The target is a DUF4919 domain-containing protein from Chloroflexota.

Target sequence: MLPSAPNRSSIRSVGLSLKRRNFLDEDKHVDYEQLLACALNDLTQVDFTALREAYTRTPHYDPYRSGAIDEQLIALTHAQDWAGAAVLCERLLAADYLHAPLHLVIAYIYQELEDEARATWHLRFARGLIHSLLSSGDGRSPESAFKVITLREEYELLRALSLESLGQRLIAHNERYYDVLSVQDANGAQGEIFFDVTAIIKHARGDSE

Starting minibinder: MKEEKKKAKKIFNKVYKKGSKKNLTYGEVFKILLETAKESLSLEVIIFLLYLIAKEDYDPKRRKIEKILK

In silico complex, binder last:
Amino acid sequence: MLPSAPNRSSIRSVGLSLKRRNFLDEDKHVDYEQLLACALNDLTQVDFTALREAYTRTPHYDPYRSGAIDEQLIALTHAQDWAGAAVLCERLLAADYLHAPLHLVIAYIYQELEDEARATWHLRFARGLIHSLLSSGDGRSPESAFKVITLREEYELLRALSLESLGQRLIAHNERYYDVLSVQDANGAQGEIFFDVTAIIKHARGDSE
Amino acid sequence: MKEEKKKAKKIFNKVYKKGSKKNLTYGEVFKILLETAKESLSLEVIIFLLYLIAKEDYDPKRRKIEKILK
């Protein structure tokens, strides 16, 4: 590239591809840092779907990041070291800010610290992330698949739907990619749930940008 | 765990019914869930109960308590 890097405004012009940064001023894409800053300023105006989509365009996007809660964080909450748990959870969130479970954990921690404002704030943030995922589809077909940006979101959604995974397969359909999960409810009824994993697959192949 | 999931579903049903009958906000339901579950369920299961409550809060066409849980 890019000469040959992509130009920032047409005065520069060449370059590569690469890559990309806020100061390149891509007029058609609001970047993740701008959306997150807006969210931190006023949650009532947040488009959580746009925020999740913008994360997939960052150099730090990690679609395979573990959904497990940090073992030290669990230990601190069991020991009722709420101040220590808050410090650790803030650090974990700084590296993984769109992980709804961590927002729920720190909301619990702040509730125990009697900081209701911070507890409520994080609870609302988590709720926004969860509702963005749930509103992305109904999971019944490729056309209405739930849109996920991390693998852990599939498991999070199955638990919210009270479903057990029996297996999965990857399919391609109309230039997109889907995880099709075979699932079973508590009564033994079986079905399939479609998750659009296109962002994840493109990242794994080095095509995401 | 199968046994922890059964306990979690019982707690969910209890908390959901209480929130529905008392016209509680999501924050109020959150506090009730923590009071009910923290002594008997792991943190990870508590988190996914909060996910389940948020899922019920999301689908206003299927529930009359949507406004209660917000």

All structures and binding changes here are computed predictions, and none has been measured.

Suppose we put L43→F and E66→Y into the binder: is it worth it? Probably not, since binding is predicted to fall. In the binder's third helix, L43 lies against target I74, V105 and Y108. Phenylalanine keeps the last two and trades I74 for T77, while binder E44, I47 and F48 each lose a contact. In the fourth helix, Y66 reaches target L161, where glutamate had no steady partner. This mutant alone cannot tell us which replacement does the harm.

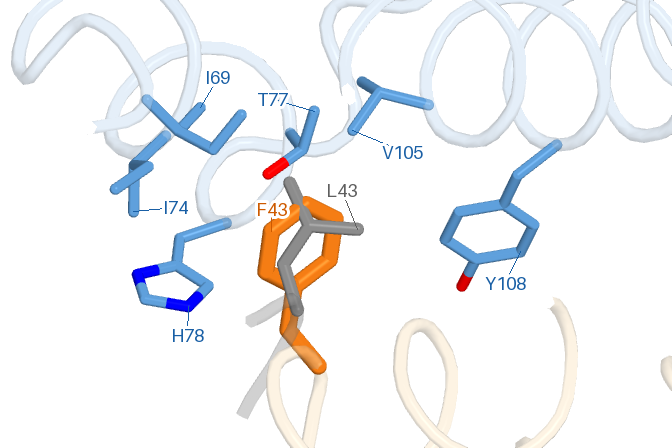
L43→F, with the old side chain gray, the new one orange, and target residues including I74, T77, V105 and Y108 blue. Only one of the repeated predictions is pictured each time, with dashes for its possible hydrogen bonds; some don't hold up in repeat predictions, and the text doesn't count them.

What is E66→Y likely to do by itself? It is likely to diminish binding. The tyrosine again rests on target L161, but binder L43, E44 and I47 lose touch with target V105, I69 and P101, respectively. The new contact may come at the price of seating the third helix less well.

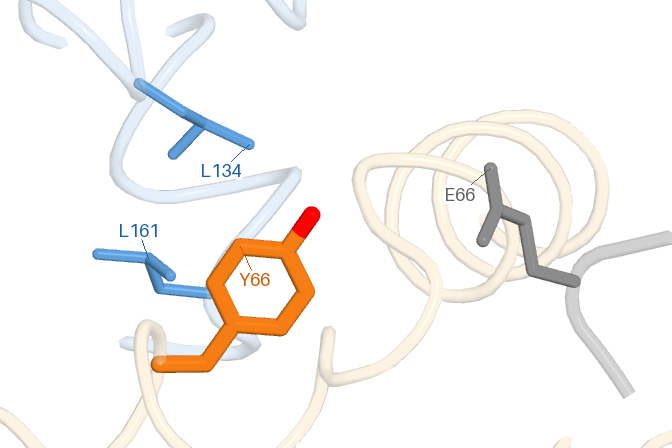
E66→Y near target L134 and L161, with the old binder laid onto the new pose.

Should we prioritize a binder carrying Y51→F and D57→L? No, predicted binding falls sharply. Both positions are in the third helix. Binder F51 stays in the pocket around target P101, I130 and A160, but lacks the hydroxyl that hydrogen-bonded to target E156. Binder L57 still touches target R127, yet cannot make aspartate's salt bridge to it or its hydrogen bond to target H131. Losing these polar links plausibly explains the drop, though we cannot divide the blame.

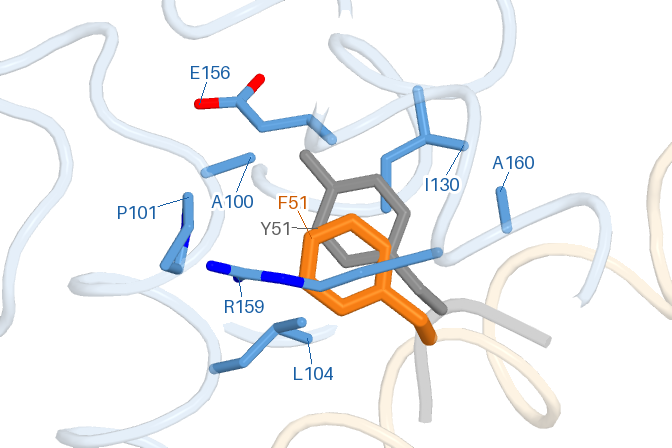
Y51→F among target P101, L104, I130, E156, R159 and A160.

What is the likely effect of L34→R with Y58→L? A large loss in binding is predicted, and the binder can no longer be placed reliably on the target. In the current lead, L34 of the second helix leans on target Y108, and the loop residue Y58 covers target H131, L134 and S135. Putting a charge into the first contact or a smaller side chain into the second could each be costly.

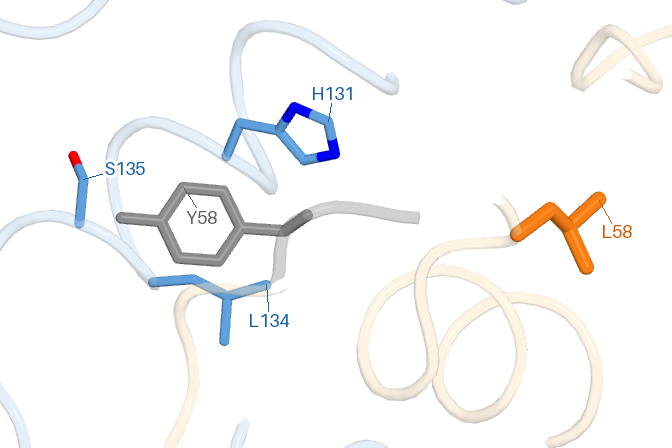
Y58→L beside target H131, L134 and S135, with the mutant laid onto the earlier design's pose.

Do Y26→E and Y51→R make this a weaker binder? Yes, a much weaker one by prediction, with no trustworthy bound arrangement. Binder Y26, in the second helix, had rested on target L123 and R127, while Y51 filled its largely hydrophobic pocket. Both rings give way to charged side chains, which are probably poor substitutes on such surfaces.

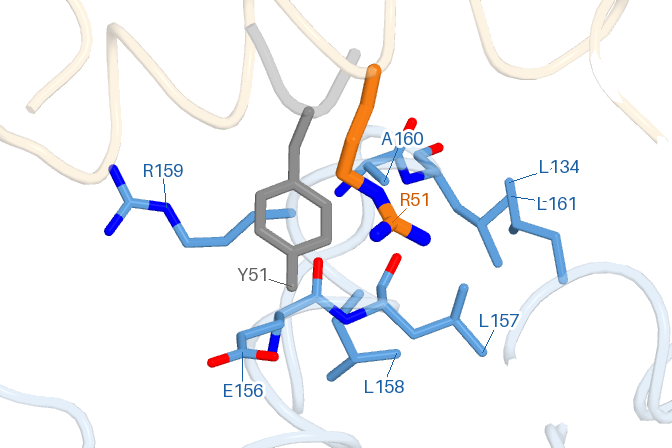
Y51→R near target L134, E156, R159, A160 and L161, with the mutant laid onto the earlier design's pose.

Would L34→Y together with E44→L be worth making? Probably not: predicted binding drops steeply, and the binder's position becomes uncertain. Binder L34 had contacted target Y108, and E44 had contacted target I69. Tyrosine may be too bulky for the first site, and leucine removes a charge from the second. Both mutants that replace L34 fare badly, but each carries another change.

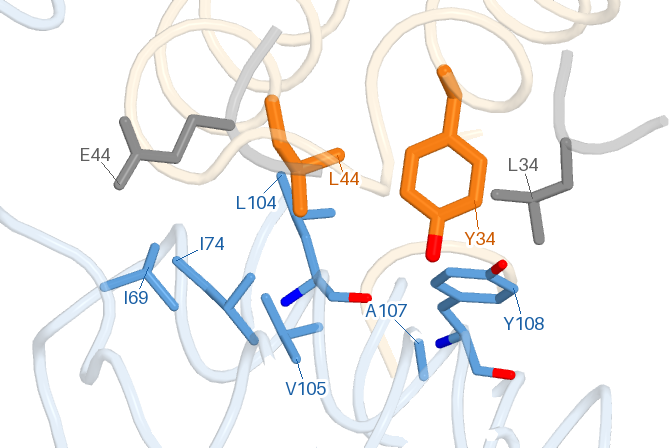
L34→Y and E44→L near target I69, I74 and Y108, with the mutant laid onto the earlier design's pose.

What are I47→T and L52→M likely to do to binding? They are likely to diminish it greatly, and the model settles on no dependable complex. In the third helix, binder I47 nestles against target I69, P101 and V105, whereas L52 only grazes target A160 and S162. A smaller, polar threonine on that hydrophobic patch is the natural suspect, although the pair does not isolate it.

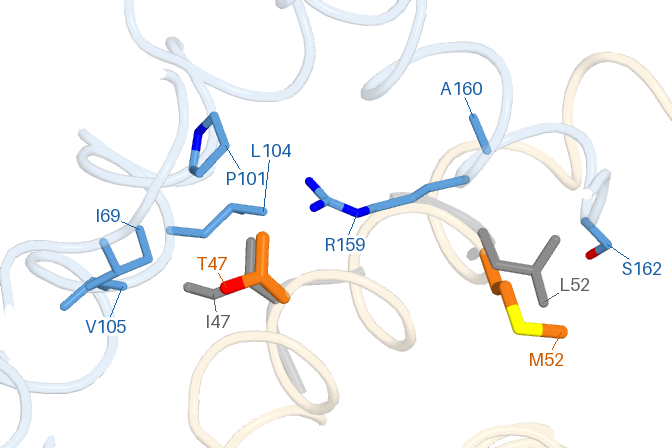
I47→T and L52→M with target I69, P101, V105, A160 and S162.

Does L43→F on its own deserve priority? No, binding is predicted to fall. The ring keeps leucine's partners, target I74, V105 and Y108, and adds I69 and T77. Along the same helix, however, binder E44, I47 and F48 lose their contacts with target I69, P101 and R159, respectively. A side chain can touch more of the target while apparently levering its neighbors away.

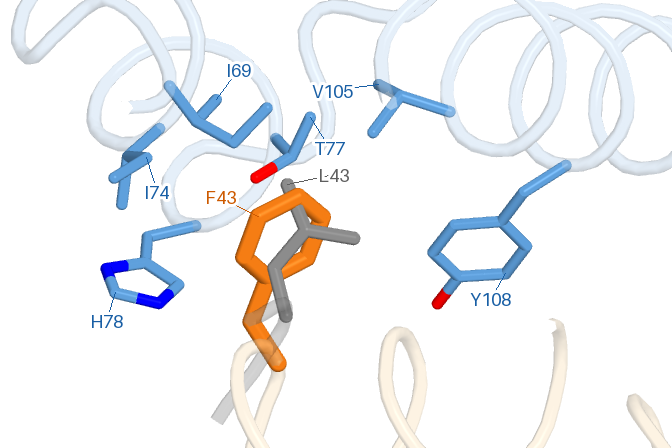
L43→F among target I69, I74, T77, V105 and Y108.

What should we expect from G27→E combined with E66→Y? A large gain in binding is predicted. In the second helix, binder G27 merely brushed target L123. Glutamate reaches target T120 and forms a salt bridge with target R124, while binder Y66 has no steady contact. Since E66→Y alone lowered predicted binding, the difference points to E27, presumably through that charge pairing. This mutant becomes the current lead, and both replacements are carried forward.

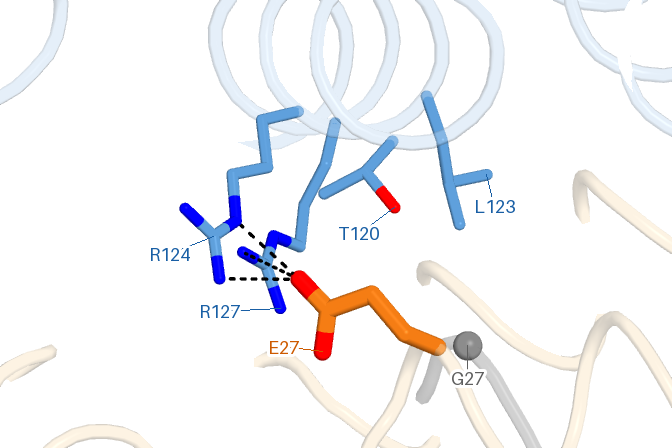
G27→E facing target T120, L123, R124 and R127.

Does K38→F weaken the binder? Yes, it is predicted to bind far more weakly, with no convincing placement on the target. Binder K38, in the second helix, had lain along target Y108 and paired its charge with target E112. Phenylalanine offers that acid no partner, so this site seems to want a positive charge more than extra hydrophobic surface.

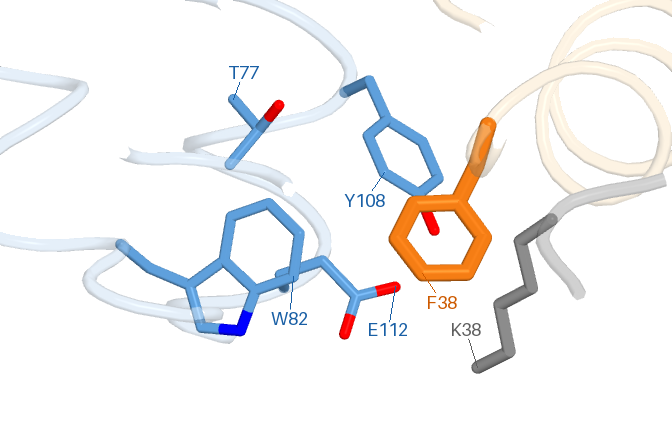
K38→F near target T77, W82, Y108 and E112.

Is K67→R worth a try? Probably, yes, as a gain in binding is predicted. Lysine at this position in the binder's fourth helix had no steady contact, and arginine only skims target R140, a like charge, which hardly explains the gain. The whole binder shifts, though. Its L43 picks up target I69 and T77 while leaving V105, its F48 reaches target A160, and its K5 loses a salt bridge to target E164. The benefit may lie in this reseating. The mutant is now the current lead, and R67 stays.

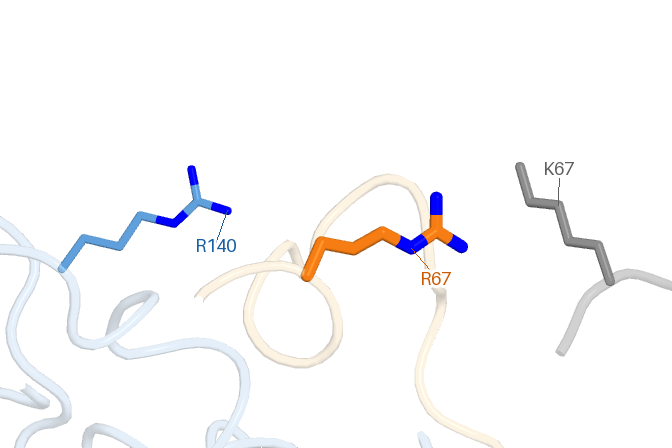
K67→R near target R140, with the old binder laid onto the new pose.

What is L43→F likely to do in this new setting? It is likely to diminish binding substantially. Binder L43 now touches target I69, I74, T77 and Y108, and phenylalanine gives up both isoleucines while gaining V105. Binder I47 again loses target P101, and Y58 loses target H131 and S135. As before, the ring seems to unsettle contacts well beyond its own.

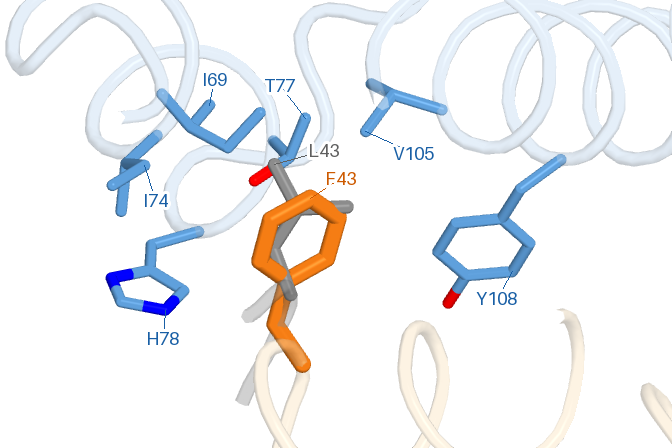
L43→F in the current lead, with target I69, I74, T77, V105 and Y108.

Should R63→A be high on our list of binders to make? No, predicted binding falls a long way. Binder R63 sits in a loop and makes only glancing contact with target L134. Alanine makes no steady contact, while neighboring binder R62 gains hydrogen bonds to the backbone of target L134 and G137. The contacts do not account for so large a loss.

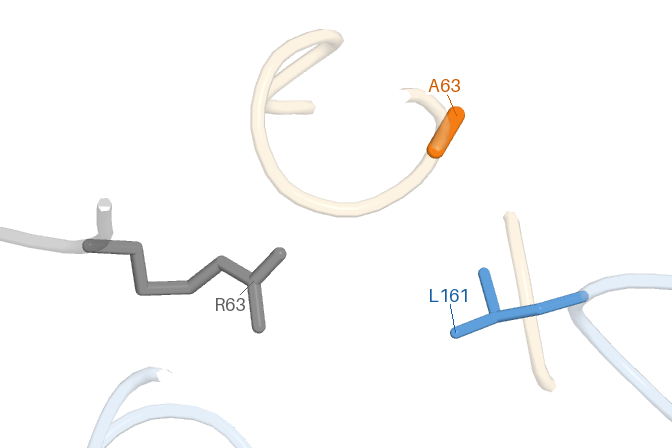
R63→A near target L161, with the old binder laid onto the new pose.

How is binding likely to respond to L43→F plus Y51→M? A large loss is predicted. Binder F43 once more leaves target I69 and I74. Binder M51 keeps target I130 and E156 and adds L104, but loses P101 and A160, perhaps because a slender chain fills the pocket less well than a ring. L43→F alone already brings a large predicted loss, so methionine's share is unclear.

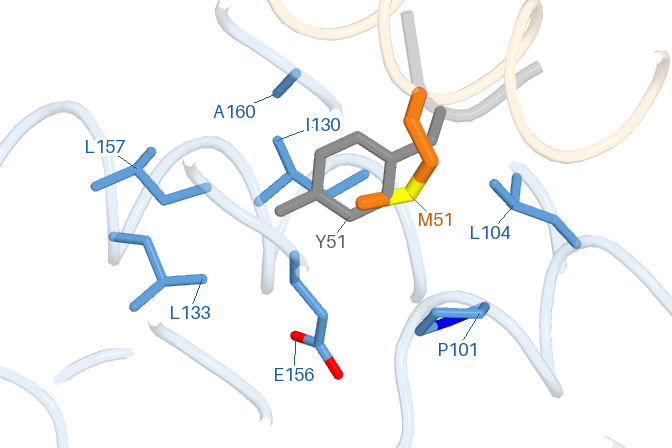
Y51→M among target P101, L104, I130, E156 and A160.

Does Y26→P leave us with a weaker binder? Yes, the prediction is a much weaker one. Binder Y26 spans target L123 and R127, whereas proline reaches only R127. Elsewhere, binder F48 and L52 both come away from target A160. Tyrosine's broad face probably helps anchor the second helix, and proline's small ring cannot cover the same ground.

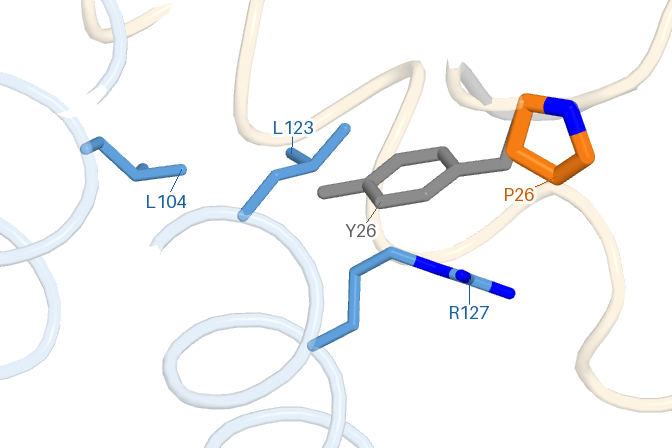
Y26→P beside target L104, L123 and R127.

Is it worth pairing L43→F with I46→V? Probably not, because binding is predicted to fall heavily. In the third helix, the smaller valine keeps isoleucine's contact with target Y108. Binder F43 still misses target I69 and I74, and I47 still loses target P101. Trimming a neighbor does not appear to make room for the ring.

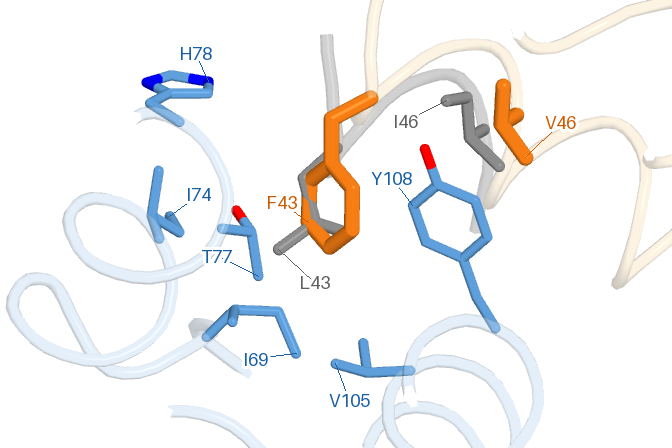
L43→F and I46→V with target I69, I74, T77, V105 and Y108.

What is K55→V likely to do to binding? Likely little or nothing. Binder K55, in the third helix, touches target L134 and A160 and hydrogen-bonds to the backbone of A160. Valine keeps only the L134 contact, which suggests that the hydrogen bond adds little overall. The current lead keeps its lysine.

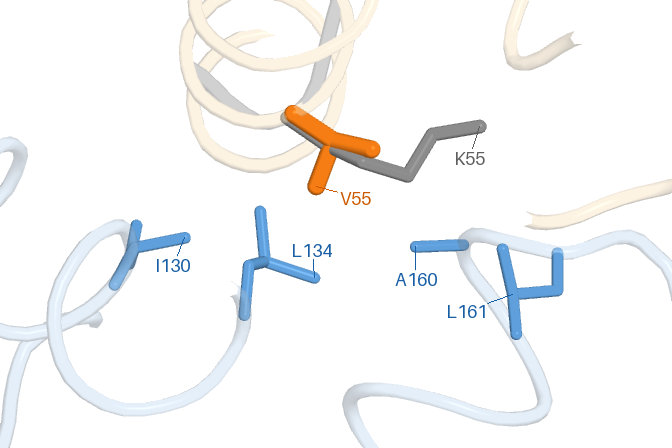
K55→V near target I130, L134, A160 and L161.

Should we give priority to Y26→P with A54→V? No, a steep fall in binding is predicted. Binder P26 scarcely reaches target L123 and R127, on which tyrosine rested. In the third helix, binder V54 retains alanine's contact with target I130 and its backbone hydrogen bond to target H131, and adds target R127. Y26→P alone gives a large predicted loss too, so we learn only that valine does not rescue it.

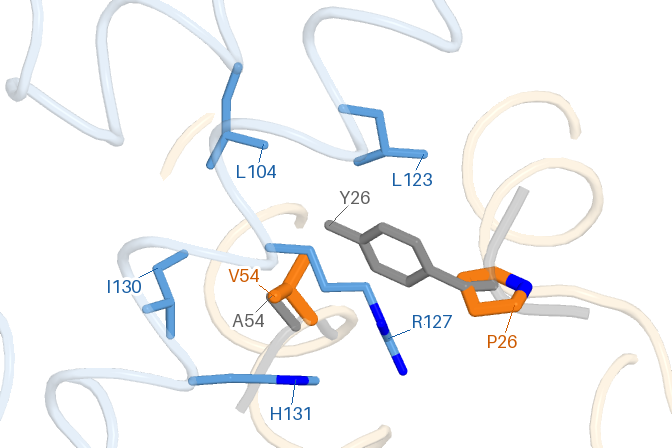
A54→V and Y26→P with target L123, R127, I130 and H131.

The best design overall carries G27→E, E66→Y and K67→R. It is predicted to bind far better than the starting design, and its interface is modelled with confidence.

Final sequence: MKEEKKKAKKIFNKVYKKGSKKNLTYEEVFKILLETAKESLSLEVIIFLLYLIAKEDYDPKRRKIYRILK

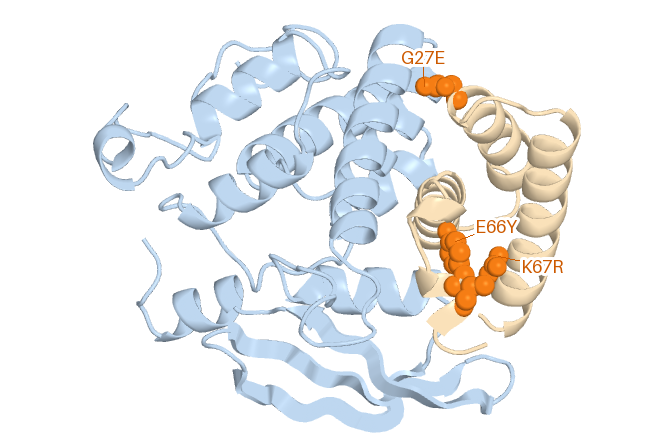
The final complex, with the target pale blue, the binder pale orange, and the side chains changed by G27→E, E66→Y and K67→R as orange spheres.

So what does this target want from a binder? The predictions favor a closely fitted hydrophobic face on the second and third helices. That means leucine at binder position 43, against target I69, I74, T77 and Y108, and tyrosine at 26, across target L123 and R127. Binder F30 and L50 add packing but were never varied. Aliphatic L34 and I47 and aromatic Y51 and Y58 also look worth keeping, though they were replaced only in pairs.

Around that face, the predictions favor complementary charges: binder E27 for target R124, K38 for target E112 and, with less direct evidence, K31 for target E116 and D57 for target R127. They also favor arginine at binder positions 63 and 67, for reasons the contacts leave unclear. Position 55 tolerates valine, and Y66 shows no benefit of its own. They argue against phenylalanine at 43, proline at 26, trading a salt bridge for a hydrophobic side chain and, more tentatively, putting charged or polar residues into the hydrophobic face.